Student: The target is the antibiotic biosynthesis monooxygenase from Verrucomicrobiales.

Target sequence: MIFAKIHYSKPYEEMHDGMLSFLESRFDRVQGGLQCDSWIWIHFGQDKVAVDTFTSMNHEVKSATHGKHVGEVMRALQEKYQVEVYPEPETEAHEAL

Starting minibinder sequence: NLVAEAFALIDIIKNYPGDNNAVVKLYILEGADIVLEVMKDPGISEEEVKEVKREMREALKVLKSKVENPDLRDKIETFIKRLQ

Computed backbone of the complex, before any changes:
Amino acid sequence: MIFAKIHYSKPYEEMHDGMLSFLESRFDRVQGGLQCDSWIWIHFGQDKVAVDTFTSMNHEVKSATHGKHVGEVMRALQEKYQVEVYPEPETEAHEAL
Amino acid sequence: NLVAEAFALIDIIKNYPGDNNAVVKLYILEGADIVLEVMKDPGISEEEVKEVKREMREALKVLKSKVENPDLRDKIETFIKRLQ
């Protein structure tokens, strides 16, 4: 499920390190990489929030589940970035089956 | 024929070495799109849909075994789980 989109004019490759470092400063269990897409995972026990560019050239906030974990990540990102929160979560194509 | 196109893509995915992350991403996205088109086509039997989904799931398992990128492996696994 896609909960939000982060708006910026720079390529996501240039945004990756700053965004990863920012999220690492706010959450305990963060990992990420930049091999093709930028991807950042924030772990909350068995839940994961993904902030990645898999379905958009700008980072999107994704989770398999609703909950406080998604809200916490979106609120943190709103302190530094322009975040468009979707009224309804969107389904990724590979999830819609 | 859409079913034939789906099996051609399945064969391409199954045989791909998994060594270019942009190509893996493209195949995940194109694979999802063609399965959805097959599922939506009223001219395609329930048995044909099941066979396409089964063969796609097997191809994705093979592809995942070759892919090192953790994010792409997670996307492939999510796709596999949605194919019953």

Tutor: The structures and binding effects here are all computed, and it would take experiments to confirm them.

Student: The first trial makes P70I/K75R in the binder. P70 rests on target W39, while K75 forms a salt bridge with target D52 and lies against F54. What happens?

Tutor: The pair is computed to be strongly unfavorable, and no reliable bound arrangement emerges. Arginine keeps the charge, so its shape or the loss of the rigid proline may matter. The starting design remains the incumbent, the best so far, on which each trial builds.

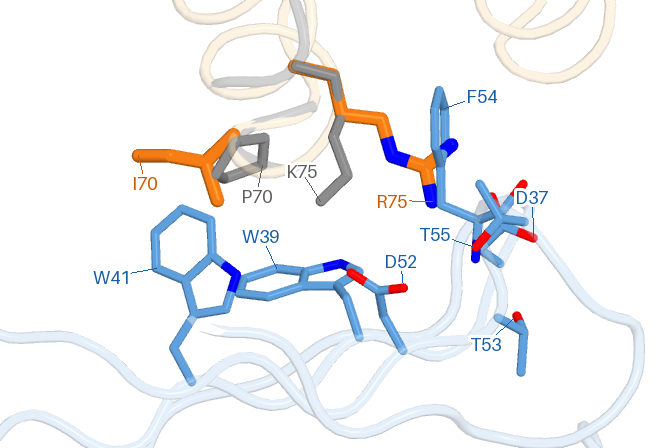
P70I/K75R overlaid on the incumbent's pose, with old side chains gray, new ones orange, and target residues, including W39, D52 and F54, blue. The close-ups each come from a single predicted structure, whose polar contacts are dashed; the text counts only contacts that most of the models share.

Student: What about K25P/D71T? Binder K25 pairs with target D37, packs against F54 and hydrogen-bonds to its backbone. Binder D71 touches target W39, close to the acidic D37 and D52.

Tutor: The modelled interaction gets much weaker, leaving the binder's placement uncertain. Proline cannot supply lysine's polar contacts and may distort helix 2, though D71T could contribute too.

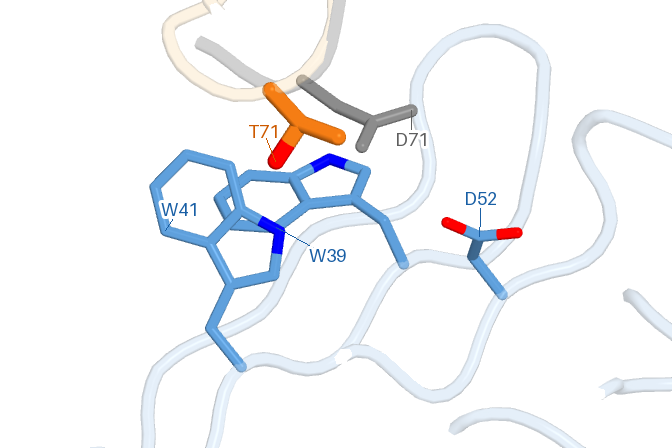
D71T overlaid on the incumbent's pose, beside target W39, W41 and D52.

Student: D74L/R82Q changes helix 4. Binder D74 touches target W41 and pairs with K48; binder R82 lies against target E95 and L97, hydrogen-bonding to the E95 backbone.

Tutor: That is computed to be unfavorable. The new contacts cannot be trusted, but leucine cannot form a salt bridge, which is one plausible cost.

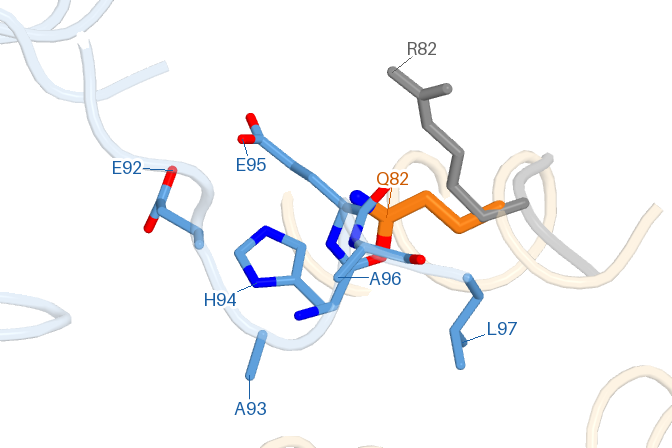
R82Q overlaid on the incumbent's pose, near target H94, E95 and L97.

Student: D71Q/D74N turns the binder's acids beside target W39 and W41 into amides. How does that fare?

Tutor: The modelled interaction gets weaker. Both tryptophan contacts persist, and binder Q71 hydrogen-bonds to target D52, but binder N74 lacks the salt bridge to target K48. That loss may outweigh any relief of repulsion at position 71.

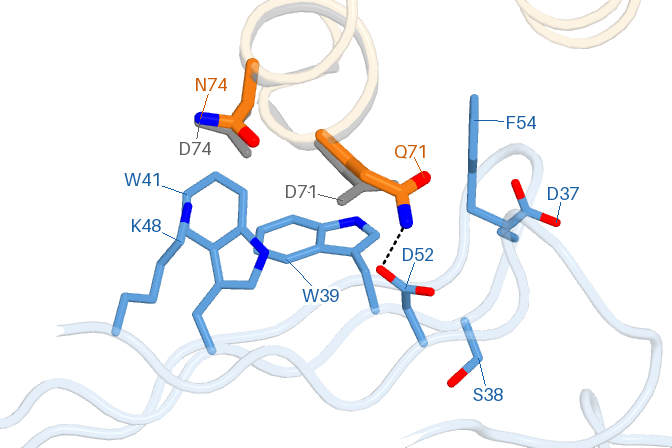
D71Q/D74N among target D37, W39, W41, K48 and D52.

Student: And K25F/K75M, replacing the binder lysines that touch target F54 and pair with D37 and D52?

Tutor: This trial is computed to be highly unfavorable, with no dependable pose. Hydrophobic side chains might suit target F54, but they probably leave the neighboring acids without partners.

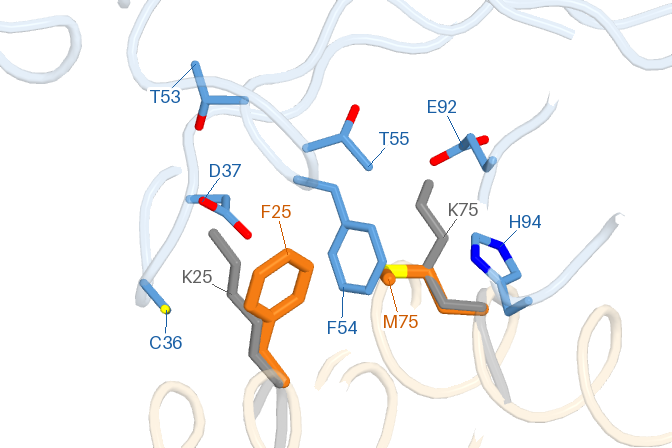
K25F/K75M overlaid on the incumbent's pose, around target D37, F54 and H94.

Student: Next is F79Q/R82K. Binder F79 sits against target H94 and L97, and binder R82 reaches target E95 and L97.

Tutor: Here the modelled interaction gets far weaker, and the binder cannot be placed with confidence. A polar glutamine may disrupt hydrophobic packing, although its effect cannot be separated from the lysine's.

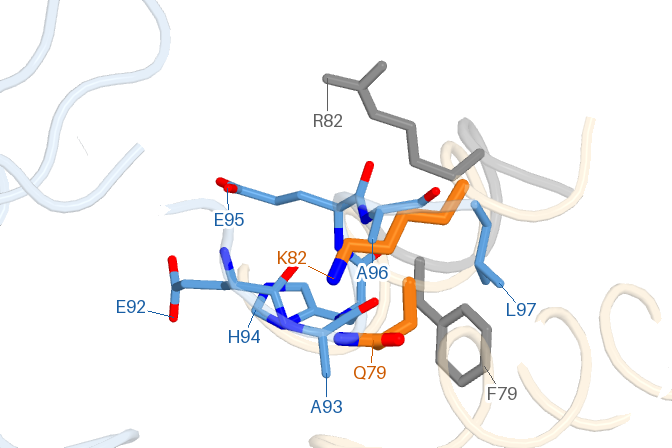
F79Q/R82K overlaid on the incumbent's pose, beside target H94, E95 and L97.

Student: What does M39K/R82A do? Binder M39, in helix 2, only grazes target L97, while binder R82 has that hydrogen bond to the target's E95 backbone.

Tutor: It is computed to be favorable and becomes the incumbent. Binder K39 now packs against target L97, and binder A82 still touches E95 and L97 without the hydrogen bond. Lysine may suit the target's acidic C-terminal end, or alanine may let helix 4 settle more comfortably; neither is tested alone.

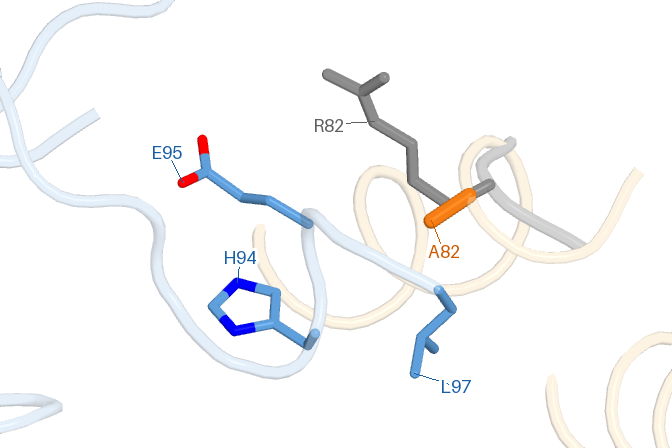
R82A beside target H94, E95 and L97.

Student: Then comes K25Y/A82L. Binder K25 holds target D37 and F54, and the new A82 touches target E95 and L97.

Tutor: The modelled interaction gets much weaker, and no convincing complex forms. Losing the lysine's salt bridge, crowding position 82, or both could be responsible.

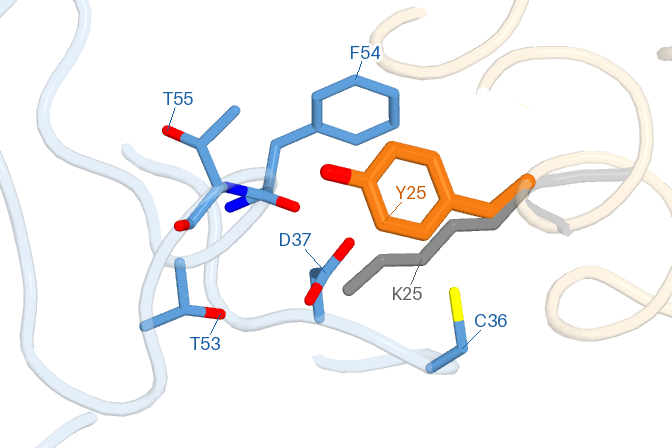
K25Y overlaid on the incumbent's pose, near target C36, D37 and F54.

Student: How about D74N/A82W, at the binder's contacts with target W41 and K48, and with E95 and L97?

Tutor: This combination is computed to be very unfavorable, and its pose is unresolved. Asparagine removes the charge facing target K48, and tryptophan may be too bulky for its site.

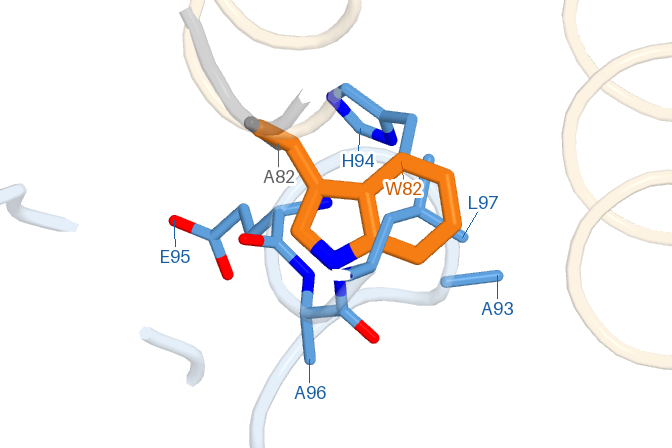
A82W overlaid on the incumbent's pose, against target H94, E95 and L97.

Student: In A22I/T78F, binder A22 starts out just brushing target C36, and binder T78 lies on target H94 and E95. What is predicted?

Tutor: The modelled interaction gets weaker. Both larger side chains keep the same partners. Binder A82 loses target E95, while binder K39 gains hydrogen bonds to the target backbone. These mixed changes do not clearly explain the result.

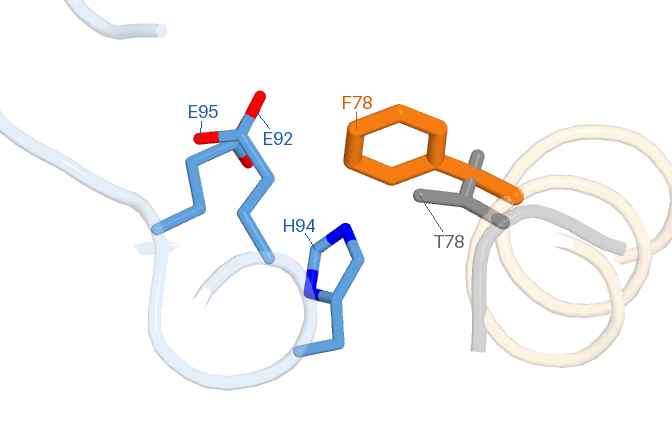
T78F near target E92, H94 and E95.

Student: A22M/L36I changes the same alanine near target C36, along with binder L36, which touches target L97.

Tutor: With these, the modelled interaction gets stronger, and both substitutions carry forward. Binder M22 packs against target C36, and binder I36 reaches target A93 as well as L97. Extra hydrophobic contact at either end of helix 2 could account for the gain.

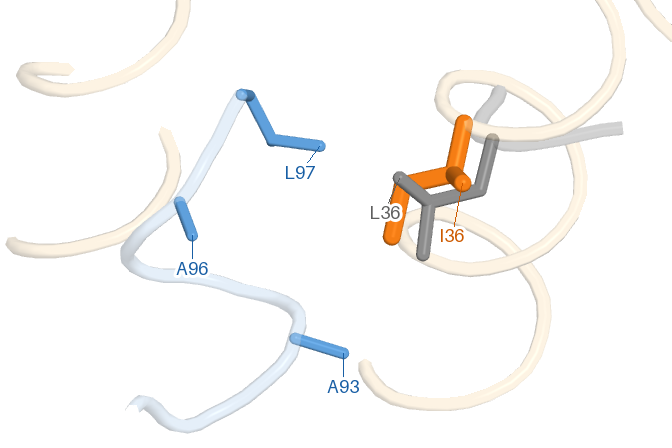
L36I beside target A93, A96 and L97.

Student: What of D71V/K75S? Binder D71 lies on target W39, and binder K75 now touches target F54 and H94 while pairing with D52.

Tutor: It is computed to be strongly unfavorable. Binder V71 contacts target W39 and W41, and binder S75 retains F54, but the salt bridge to D52 is gone. Added packing apparently cannot compensate.

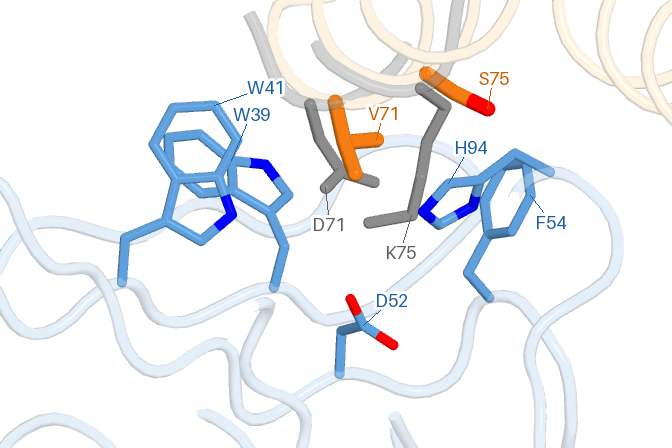
D71V/K75S among target W39, W41, D52 and F54.

Student: And K75L alone, at that same site by target D52, F54 and H94?

Tutor: The modelled interaction gets far weaker, with no trustworthy pose. This isolates the lysine's importance. Leucine still offers hydrocarbon for packing, so the missing ingredient is probably the charged tip that reaches target D52.

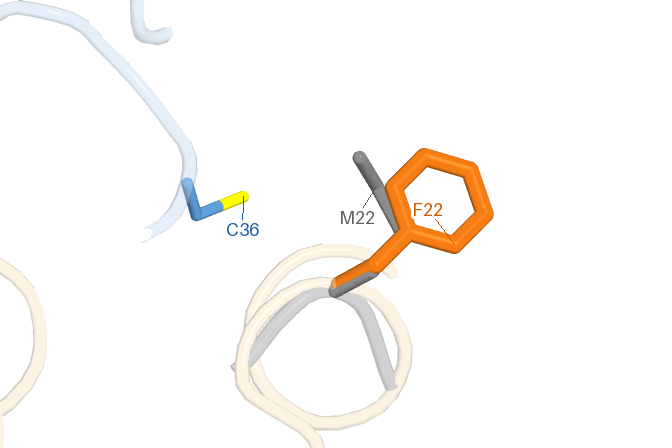
M22F beside target C36.

Student: That covers position 75, but M22F/D33S precedes K75L in the order of trials, on the same incumbent. Binder M22 rests on target C36, and binder D33 hardly reaches target A93. How does it compare?

Tutor: The modelled interaction is essentially unchanged, so the incumbent stays. Binder F22 keeps the C36 contact, and binder S33 has no consistent partner. These positions seem fairly tolerant.

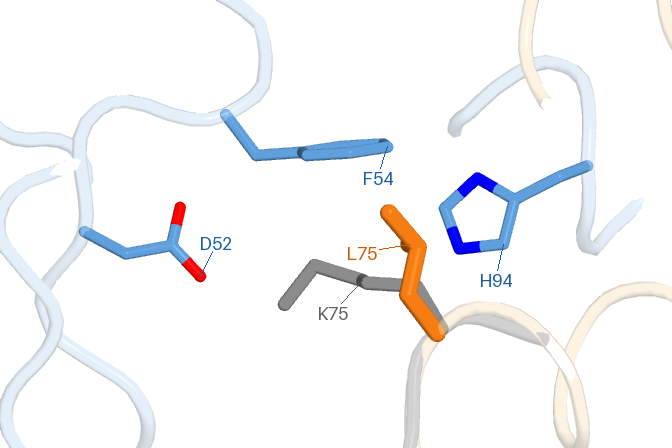
K75L overlaid on the incumbent's pose, near target D52, F54 and H94.

Student: Next is D71H. Binder D71 still touches target W39, with its negative charge near target D37 and D52.

Tutor: This substitution is computed to be favorable and joins the incumbent. Binder H71 hydrogen-bonds to target D37 and packs against D37, W39, D52 and F54; binder N21 and L72 also pick up target C36. Histidine likely relieves the repulsion while offering a ring suited to both polar and aromatic neighbors.

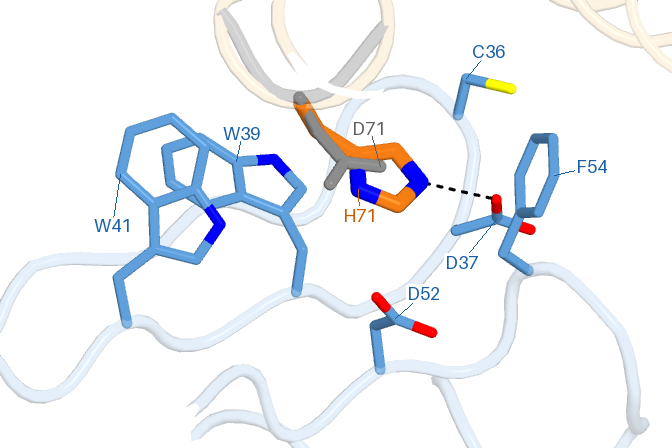
D71H among target D37, W39, D52 and F54.

Student: What about I36V, shortening the binder side chain that touches target A93 and L97?

Tutor: It is computed to be about neutral, and isoleucine stays. Binder V36 only skims target A96 and L97, suggesting that close packing here is not essential.

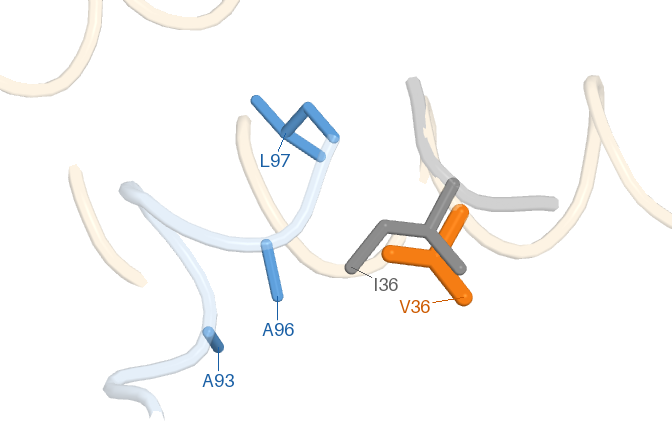
I36V near target A93, A96 and L97.

Student: In K25V/L83N, binder K25 starts against target C36, D37 and F54, and binder L83 against target L97. What follows?

Tutor: The modelled interaction gets much weaker. Binder V25 keeps C36 and F54 but loses the salt bridge and backbone hydrogen bond, and binder H71 no longer packs against target D37 or F54. Binder N83 still touches L97, so the lost lysine is the likelier cause.

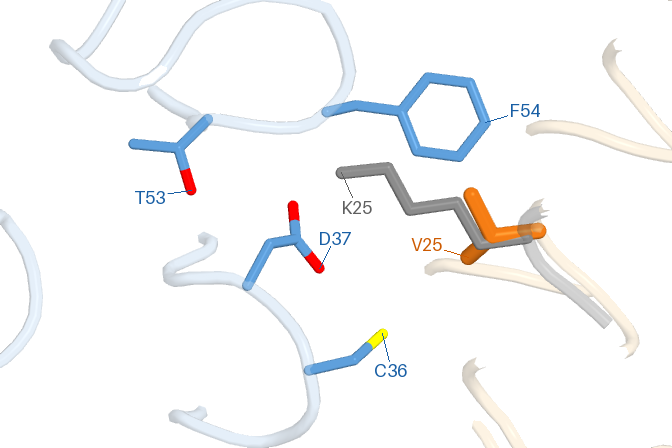
K25V beside target C36, D37, T53 and F54.

Student: How does V35L/F79L fare? Both binder residues contact target L97, and F79 also meets target H94.

Tutor: The pair is computed to be favorable, giving a new incumbent. Binder L35 keeps L97, while L79 makes only glancing contact. Binder I36 and K39 gain contacts with target A96, and binder A82 with target H94, though binder A32 loses A93 and H94. Redistributing bulk between the helices may seat the target's C-terminal end better.

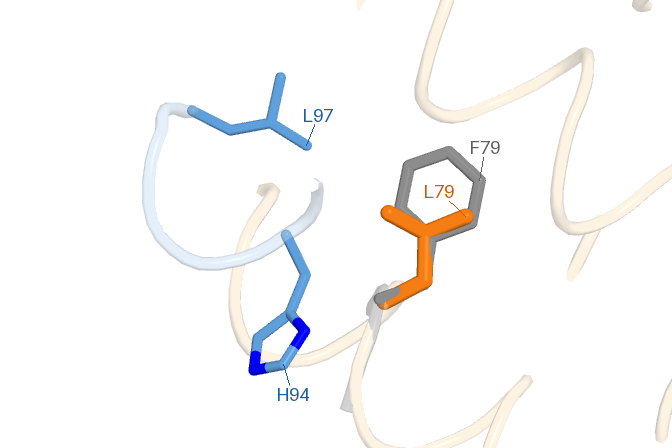
F79L near target H94 and L97.

Student: And L83F? Binder L83 now makes only light contact with target L97.

Tutor: The modelled interaction gets far weaker. Binder F83 does pack against L97, but binder K39 loses its hydrogen bond to target A96, I36 loses target A93, and A82 loses target H94. Although other contacts appear, the larger ring may displace this part of the target.

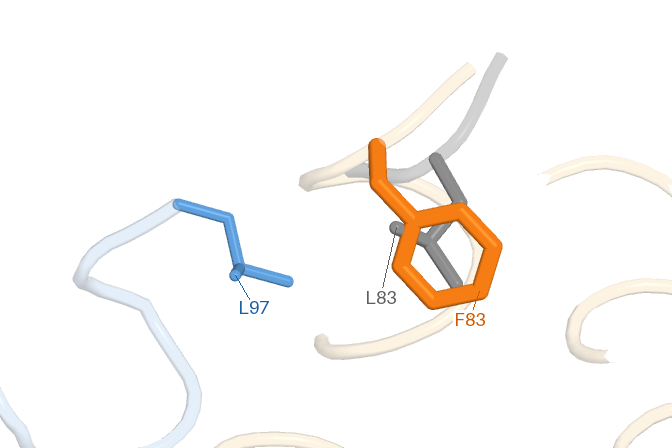
L83F beside target L97.

Student: Which design is best overall?

Tutor: The one carrying A22M/V35L/L36I/M39K/D71H/F79L/R82A. Its modelled interaction is much stronger than the starting design's, and its interface is confidently predicted.

Final sequence: NLVAEAFALIDIIKNYPGDNNMVVKLYILEGADILIEVKKDPGISEEEVKEVKREMREALKVLKSKVENPHLRDKIETLIKALQ

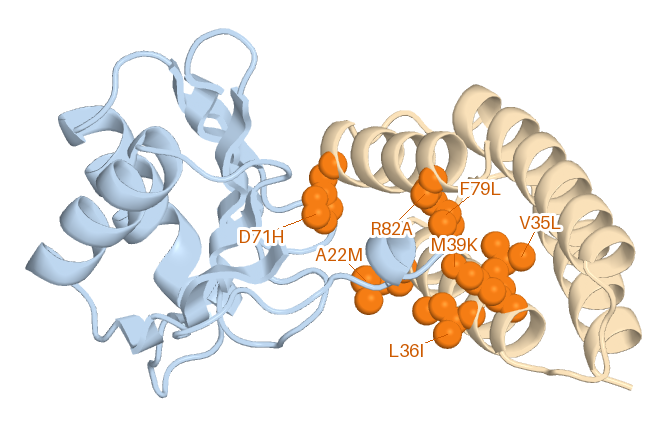
The whole final complex, with the target pale blue, the binder pale orange, and side chains that differ from the start as orange spheres.

Student: So what does this target want from a binder?

Tutor: The predictions favor lysines at binder positions 25 and 75, pairing with target D37 and D52 while packing against F54. In that same acidic, aromatic patch, they prefer histidine to aspartate at binder position 71. They also favor keeping binder D74 opposite target K48, though it is only ever changed alongside another residue. Binder I28 and L29 supply hydrophobic contact with target F54, and binder P70 with target W39.

Around target A93 to L97, the favored binder combines aliphatic side chains at 35, 36, 79 and 83, a lysine at 39 that reaches the target backbone, threonine at 78 and a small alanine at 82. Much of that evidence comes from paired substitutions. Binder position 22 appears to accept methionine or phenylalanine, and 36 isoleucine or valine. The predictions argue against replacing K25 or K75, against phenylalanine at 83 and, less certainly, against neutralizing D74, a polar residue at 79, or large hydrophobic groups at 78 and 82.